Side-chain edits in a minibinder against a bacterial DksA/TraR zinc finger protein

A tyrosine on a short helix is the most distinctive residue of this site, offering a binder both an aromatic ring to lean against and a hydroxyl for hydrogen bonding. It belongs to our target, a bacterial protein containing a DksA/TraR C4-type zinc finger domain, and lies among alanines, a methionine, a valine and several charged residues. All structures and binding outcomes here are computed, not measured.

Target sequence: MKREERSALKSKIEAAIVKTTAELERLEEATKPIAPENAIGRVSRMDAINNRGVSEAALRSARRKLTNLKIALTKIDAENFGICARCKRPIAPARLMYMPESTECVRCADR

Starting design, an 83-residue minibinder: SPEEEDENEQLLDDAPRVMRILPAGKGIDANIMDGILYFAKFFLRRLGGVSDEELAKMSDAQILKLFFEVARRMLAERRARQQ

Backbone model:
Amino acid sequence: MKREERSALKSKIEAAIVKTTAELERLEEATKPIAPENAIGRVSRMDAINNRGVSEAALRSARRKLTNLKIALTKIDAENFGICARCKRPIAPARLMYMPESTECVRCADR
Amino acid sequence: SPEEEDENEQLLDDAPRVMRILPAGKGIDANIMDGILYFAKFFLRRLGGVSDEELAKMSDAQILKLFFEVARRMLAERRARQQ
């Protein structure tokens, strides 16, 4: 990977980490335990519980994405970043941008 | 250069995956969209003959639509040459 391409990708990954972290914080707030309530109807609590289930799925997805982005950022500083582990040729930078966890070029990944 | 040609072929090989994500993605997550958009812009600059100035004038939707059209055409042309 060329130096300029690595720098641009690093900036994009860093920005994506910031955005995903902020989304995670918002989702974590939305999935906090429902506060104890004195006598509000069970229907209201069931609606809140159901909305929490949707938020929890989004939370899991955001956590996975953040993990993948952090791994990619760790690898981007490595001397061998962007090199296919199998054929040792460069992985296209654009592939790393939409699939930052990639360790193989598309051809080796497809066989 | 041989290295650049290999990277260009990788872009063409990856394009079908990106094209499959686009039609399936009603309400695509913004973070996924950023990665797809980066791929589409890079593809268009590298293989589609589109300048940075031209891309700057296009909306995200216009960029993705053009990417789909150009990628499909180039993949068809490559397939025909391999016959």

At the start, the binder's first helix runs along target residues A92, R95, Y98, V106 and R107, largely through polar side chains. Its second helix brings Y38, F39 and F42 up against the target's A94. Each trial edits the best design so far and is compared with it.

Trial 1 is E9Q/D14L/F39V. In the first helix, E9 forms a salt bridge with target R107, while D14 pairs with target R95, hydrogen bonds to Y98 and touches V106. In the second, F39 rests against target A94 and Y98. Once these edits are made, binding is expected to decrease, and the starting design stays. The variant cannot be placed reliably on the target. Removing acidic partners for the arginines and shrinking an aromatic side chain could each hurt, but their effects are not separated here.

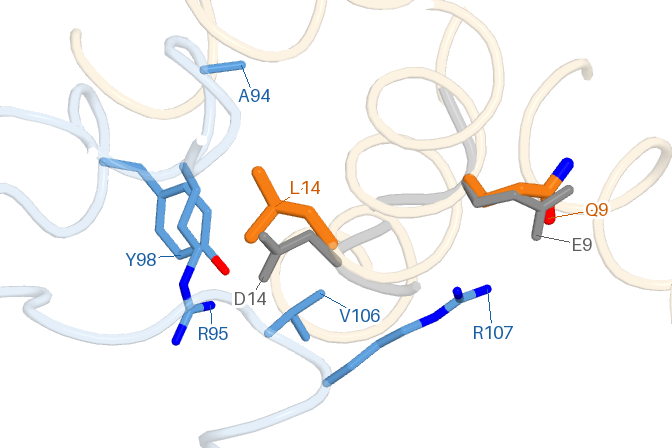
D14L and E9Q laid onto the earlier pose, with old side chains gray, new ones orange, and target A94, R95, Y98, V106 and R107 blue. In every panel, a dashed line is a polar contact in that particular model; a bond that most other predictions lack is treated as absent in the text.

Trial 2 is Q10V, in the first helix. Q10 hydrogen bonds to the target backbone at P90 and A92 and lies against A92 and V106. Following this edit, the binder is predicted to hold the target less tightly. No dependable binding arrangement emerges. Valine cannot make those hydrogen bonds, and its branching close to the backbone may also sit poorly in this helix.

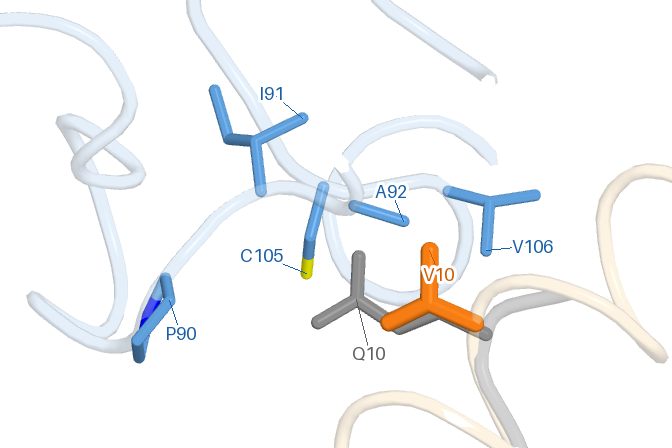
Q10V laid onto the earlier pose, beside target P90, I91, A92, C105 and V106.

Trial 3, Q10A/N31D, removes the same glutamine and changes N31, a second-helix residue touching target K65. By the model's reckoning, this variant binds about as well as the starting design, which is retained. A10 still touches target A92, and D31 forms salt bridges with target K19 and K65. Binder L11, D29 and I36 gain contacts with target A92, K65 and Y98 respectively, while binder D13 leaves V106. These gains may offset the lost hydrogen bonds, so the glutamine appears useful without being indispensable.

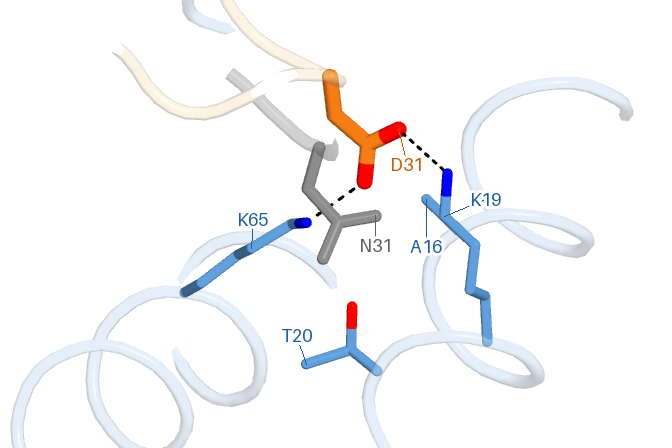
N31D with target A16, K19, T20 and K65.

Trial 4 is N31T/I32L. N31 touches target K65, whereas its helix neighbor I32 has no persistent target contact. The pair is expected to strengthen the complex, and it is carried forward. T31 now grazes target K12, A15 and A16, and L32 just reaches Y98. Such light contacts explain little. Leucine generally suits a helix better than isoleucine, which might help, though this trial alone cannot credit either edit.

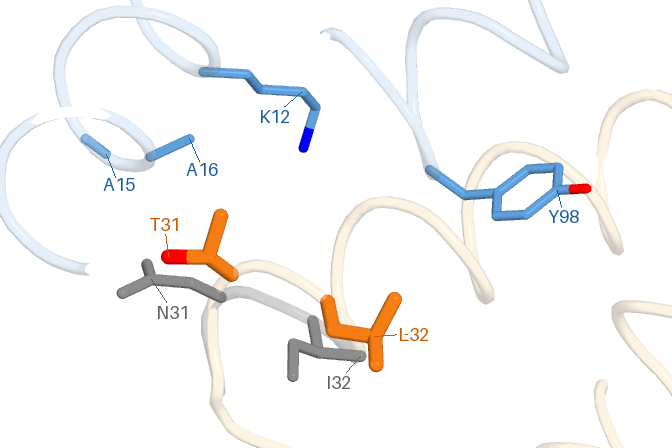
N31T and I32L near target K12, A15, A16 and Y98, with the old binder laid onto the new pose.

Trial 5, T31N, puts asparagine back in place of the threonine that grazes target K12, A15 and A16. Introducing it increases predicted affinity, making this the best design so far. N31 lies against target K12 and hydrogen bonds to its backbone, probably because the amide reaches farther than threonine's hydroxyl. The design now differs from the start only by I32L, so that edit accounts for the net predicted gain.

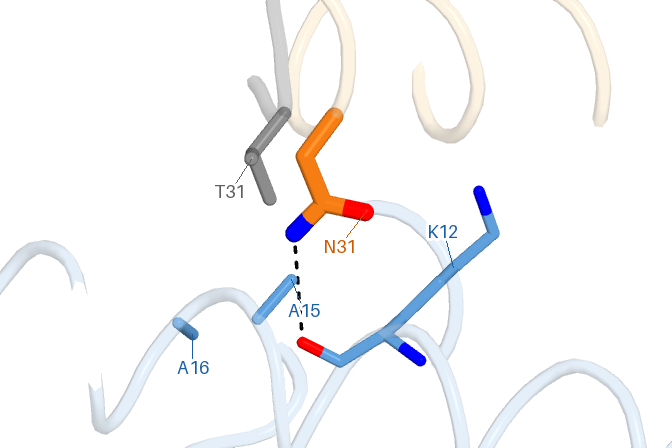
T31N with target K12, A15 and A16.

Trial 6 is D14M/I21R/I36E. All three original residues meet target Y98: D14 hydrogen bonds to it while pairing with R95, I21 presses on it from the first helix, and I36 brushes it from the second. The variant shows a large loss of predicted affinity and is dropped. Its position on the target is uncertain. A plausible reading is that it puts charges where the ring prefers hydrocarbon while removing an acid that had good partners.

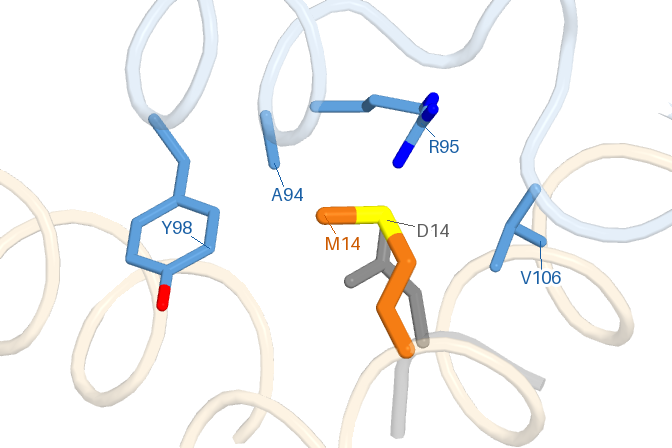
D14M with target A94, R95, Y98 and V106.

Trial 7 is D34F, replacing a second-helix aspartate that forms a salt bridge with target K12. With phenylalanine there, binding is expected to decrease relative to the best design so far. F34 contacts target M97. Binder N31 loses its packing against K12 and its bond to that residue's backbone, and instead hydrogen bonds to K12 through its own backbone. The new nonpolar contact apparently fails to repay the disturbance around the lysine.

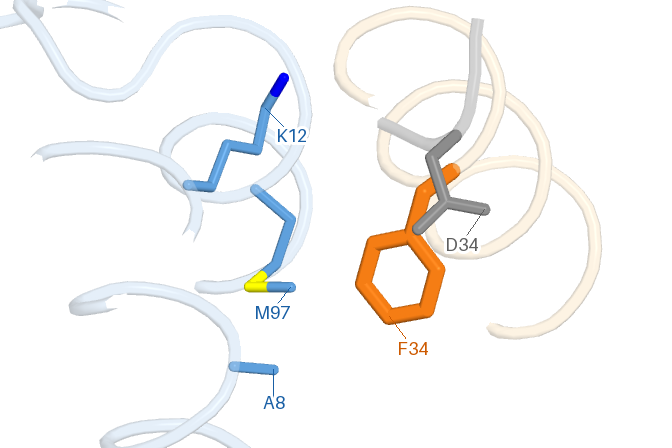
D34F with target A8, K12 and M97.

Trial 8 is E7R/D34H/F39M. E7, in the first helix, skims target A92 and P93, D34 pairs with K12, and F39 covers A94 and Y98. Following these edits, the binder is predicted to bind far less tightly. It also docks differently, with R7 pairing with target E101 but lying against the like-charged R64, H34 on target R26, and M39 on target A57 and A58. The move suggests that the original fit is lost, though no single edit can be blamed.

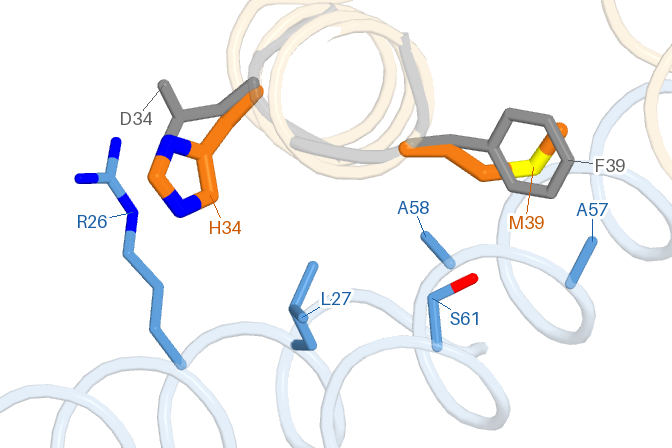
F39M and D34H near target R26, L27, A57, A58 and S61, with the old binder laid onto the new pose.

Trial 9 is L11I/G27I/D34Q. L11 in the first helix lightly touches target A94, G27 in a loop grazes K19, and D34 has its salt bridge with K12. By the model's reckoning, the variant is a stronger binder, and all three edits are carried forward. I11 brushes target A92 as well as A94, I27 has no lasting contact, and Q34 only skims K12. Binder N31 gains hydrogen bonds to K12 through both its backbone and its side chain. Glutamine may leave the lysine freer to engage N31; in any case, the salt bridge at position 34 is dispensable in this combination.

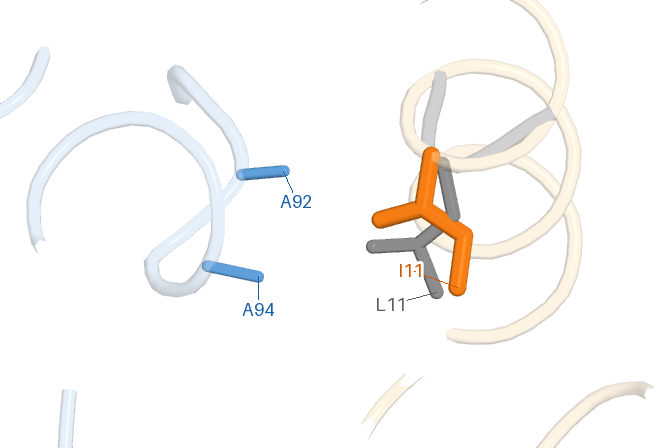
L11I with target A92 and A94.

Trial 10 is I27G/M74K, in the loop and the fourth helix, where neither residue keeps contact with the target. These edits are expected to leave the strength of the complex about unchanged, so the best design so far stands. Neither replacement makes a lasting contact either. Unless the two effects cancel, I27 probably contributes little to the preceding gain.

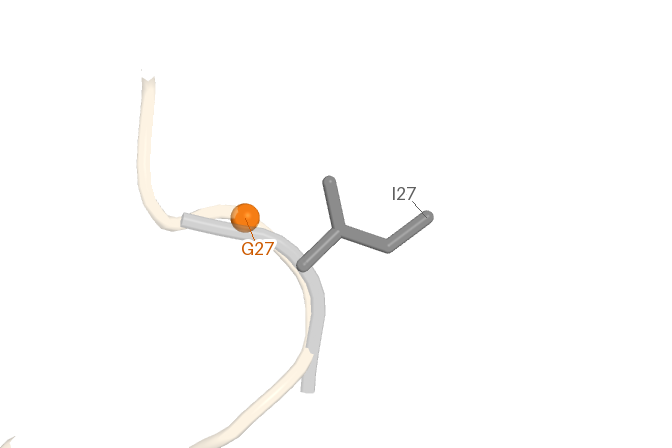
I27G, with no target residue close enough to be drawn.

Trial 11 is V18Y/L32I. V18 sits against target Y98 from the first helix, and L32 just reaches the same residue from the second. Introducing the pair sharply decreases predicted affinity and leaves no trustworthy placement. Undoing I32L likely costs something, given the earlier comparison. A tyrosine at position 18 may also crowd Y98, but that edit is not tested alone.

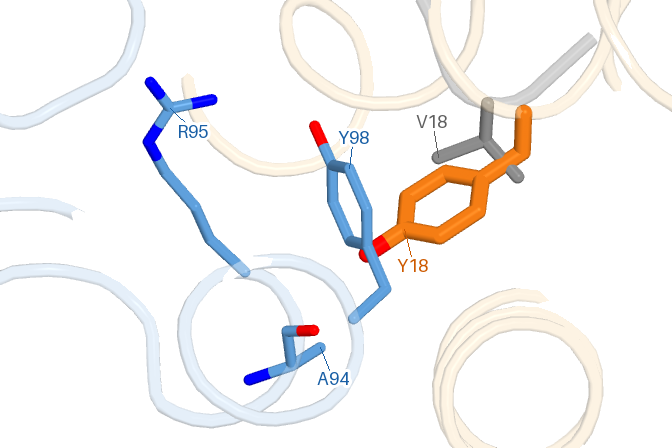
V18Y laid onto the earlier pose, beside target A94, R95 and Y98.

Trial 12, I11L, reverts the isoleucine that brushes target A92 and A94. The result is a loss of predicted affinity, so I11 stays. Leucine keeps only the light touch on A94. This single edit shows that isoleucine is preferred here, perhaps because its branching puts a methyl group nearer A92, although the contact difference is small.

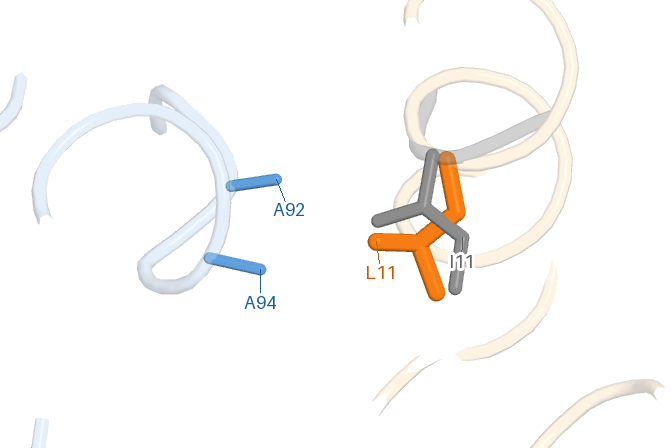
I11L with target A92 and A94.

Trial 13 is F39W, enlarging the ring that rests on target A94 and Y98. Once tryptophan is in place, binding is expected to fall far below that of the best design so far. W39 touches the same residues, so the contacts alone do not explain the drop. The larger indole may fit awkwardly and strain the surrounding packing.

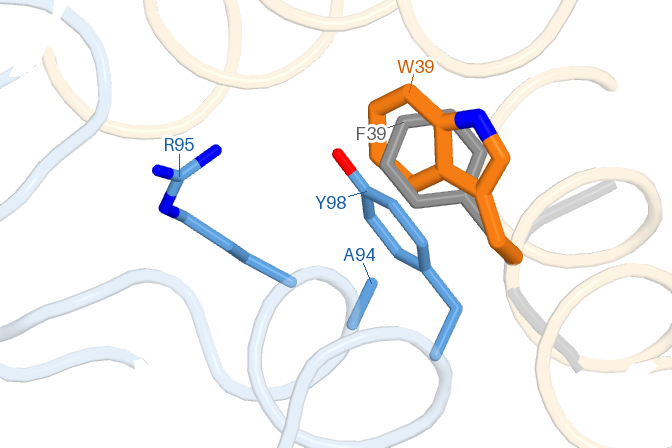
F39W with target A94, R95 and Y98.

Trial 14 is G35I/F42V, both in the second helix. G35 lies just within reach of target K12, M97 and Y98, and F42 leans on A94. Following these edits, the modelled binding is much weaker. The binder relocates, with I35 against target L27, A30, V54 and S55, and V42 against S61. Glycine may permit a close approach that isoleucine blocks, but losing the F42 ring could matter as much.

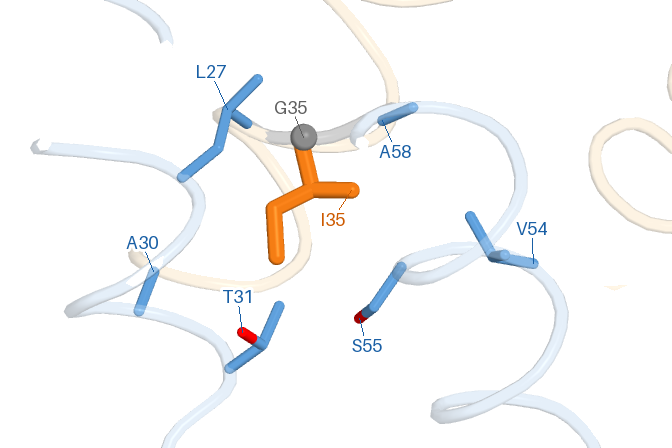
G35I near target L27, A30, V54 and S55, with the old binder laid onto the new pose.

Trial 15 is Q10N/G35F. It shortens the amide side chain that bonds to the target backbone at P90 and A92, and replaces the glycine facing target K12, M97 and Y98. By the model's reckoning, this is a far weaker binder, with no reliable docking geometry. Asparagine may fall short of the backbone, and bulk at position 35 is again a suspect, though again it comes with another edit.

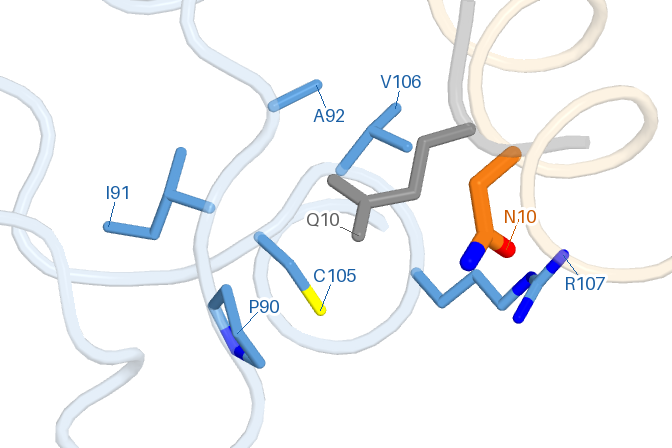
Q10N laid onto the earlier pose, beside target P90, A92, V106 and R107.

Trial 16 is D6Q/F39S. D6, early in the first helix, forms a salt bridge with target R107, and F39 covers A94 and Y98. The pair is expected to weaken the complex and is not kept. The binder takes a different position, where Q6 has no stable partner and S39 hydrogen bonds to the backbone of target A58. Losing either the charge pair or the ring could have loosened the original arrangement.

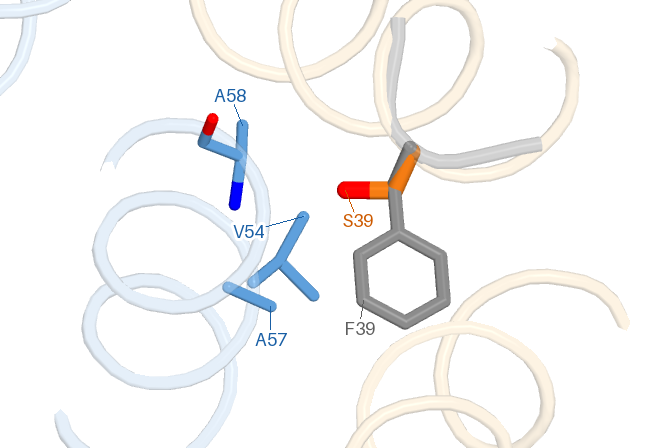
F39S near target V54, A57 and A58, with the old binder laid onto the new pose.

Trial 17 is F39G, which removes the side chain lying on target A94 and Y98. Introducing it greatly decreases predicted affinity, and the binder cannot be placed with confidence. Glycine probably leaves a hole in the interface and may also loosen the helix. Taken with F39W, this suggests a space closely matched to phenylalanine.

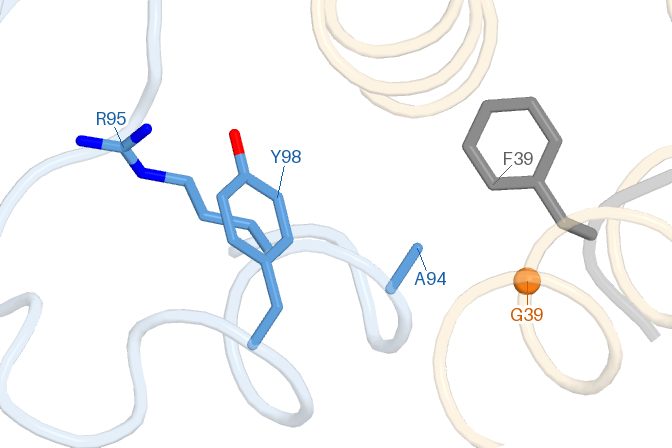
F39G with target A94, R95 and Y98.

The best design overall comes from trial 9 and carries L11I/G27I/I32L/D34Q relative to the start. It is predicted to bind far better than the starting design, and its interface is modelled with confidence.

Final sequence: SPEEEDENEQILDDAPRVMRILPAGKIIDANLMQGILYFAKFFLRRLGGVSDEELAKMSDAQILKLFFEVARRMLAERRARQQ

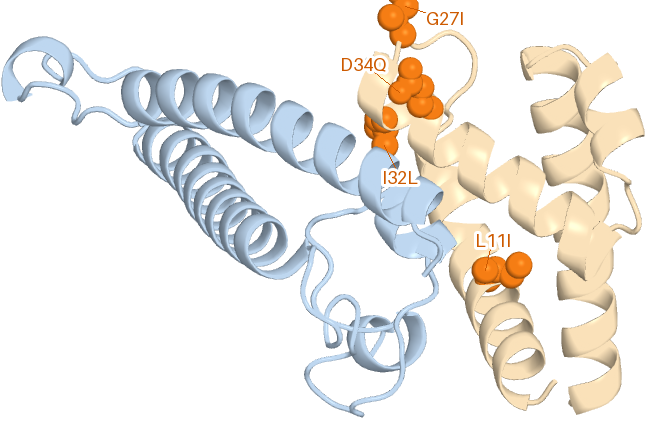
The whole final complex, with the target pale blue, the binder pale orange and the side chains that differ from the start as orange spheres.

For this target, the predictions favor closely fitted nonpolar side chains around its A94 and Y98. Binder F39 spans both, V18 and I21 flank the tyrosine, and Y38 and F42 cover the alanine. Fine differences in shape count even where contact is light, with isoleucine preferred at binder position 11 and leucine at 32.

Around that center, the favored design supplies polar partners. Binder D6, E9 and D13 pair with target R107, binder D14 with target R95 and Y98, binder R17 with target D110, and binder D29 with target K19. The binder's Q10 amide reaches the target backbone at P90 and A92, and its N31 engages target K12, with glutamine accepted nearby at position 34.

The predictions argue against enlarging or removing the ring at binder position 39, and against valine at 10, threonine at 31 and phenylalanine at 34. On the less certain evidence of combined edits, they also favor keeping the acid at 14 and avoiding bulk at 18 and 35 or charge at 21 and 36.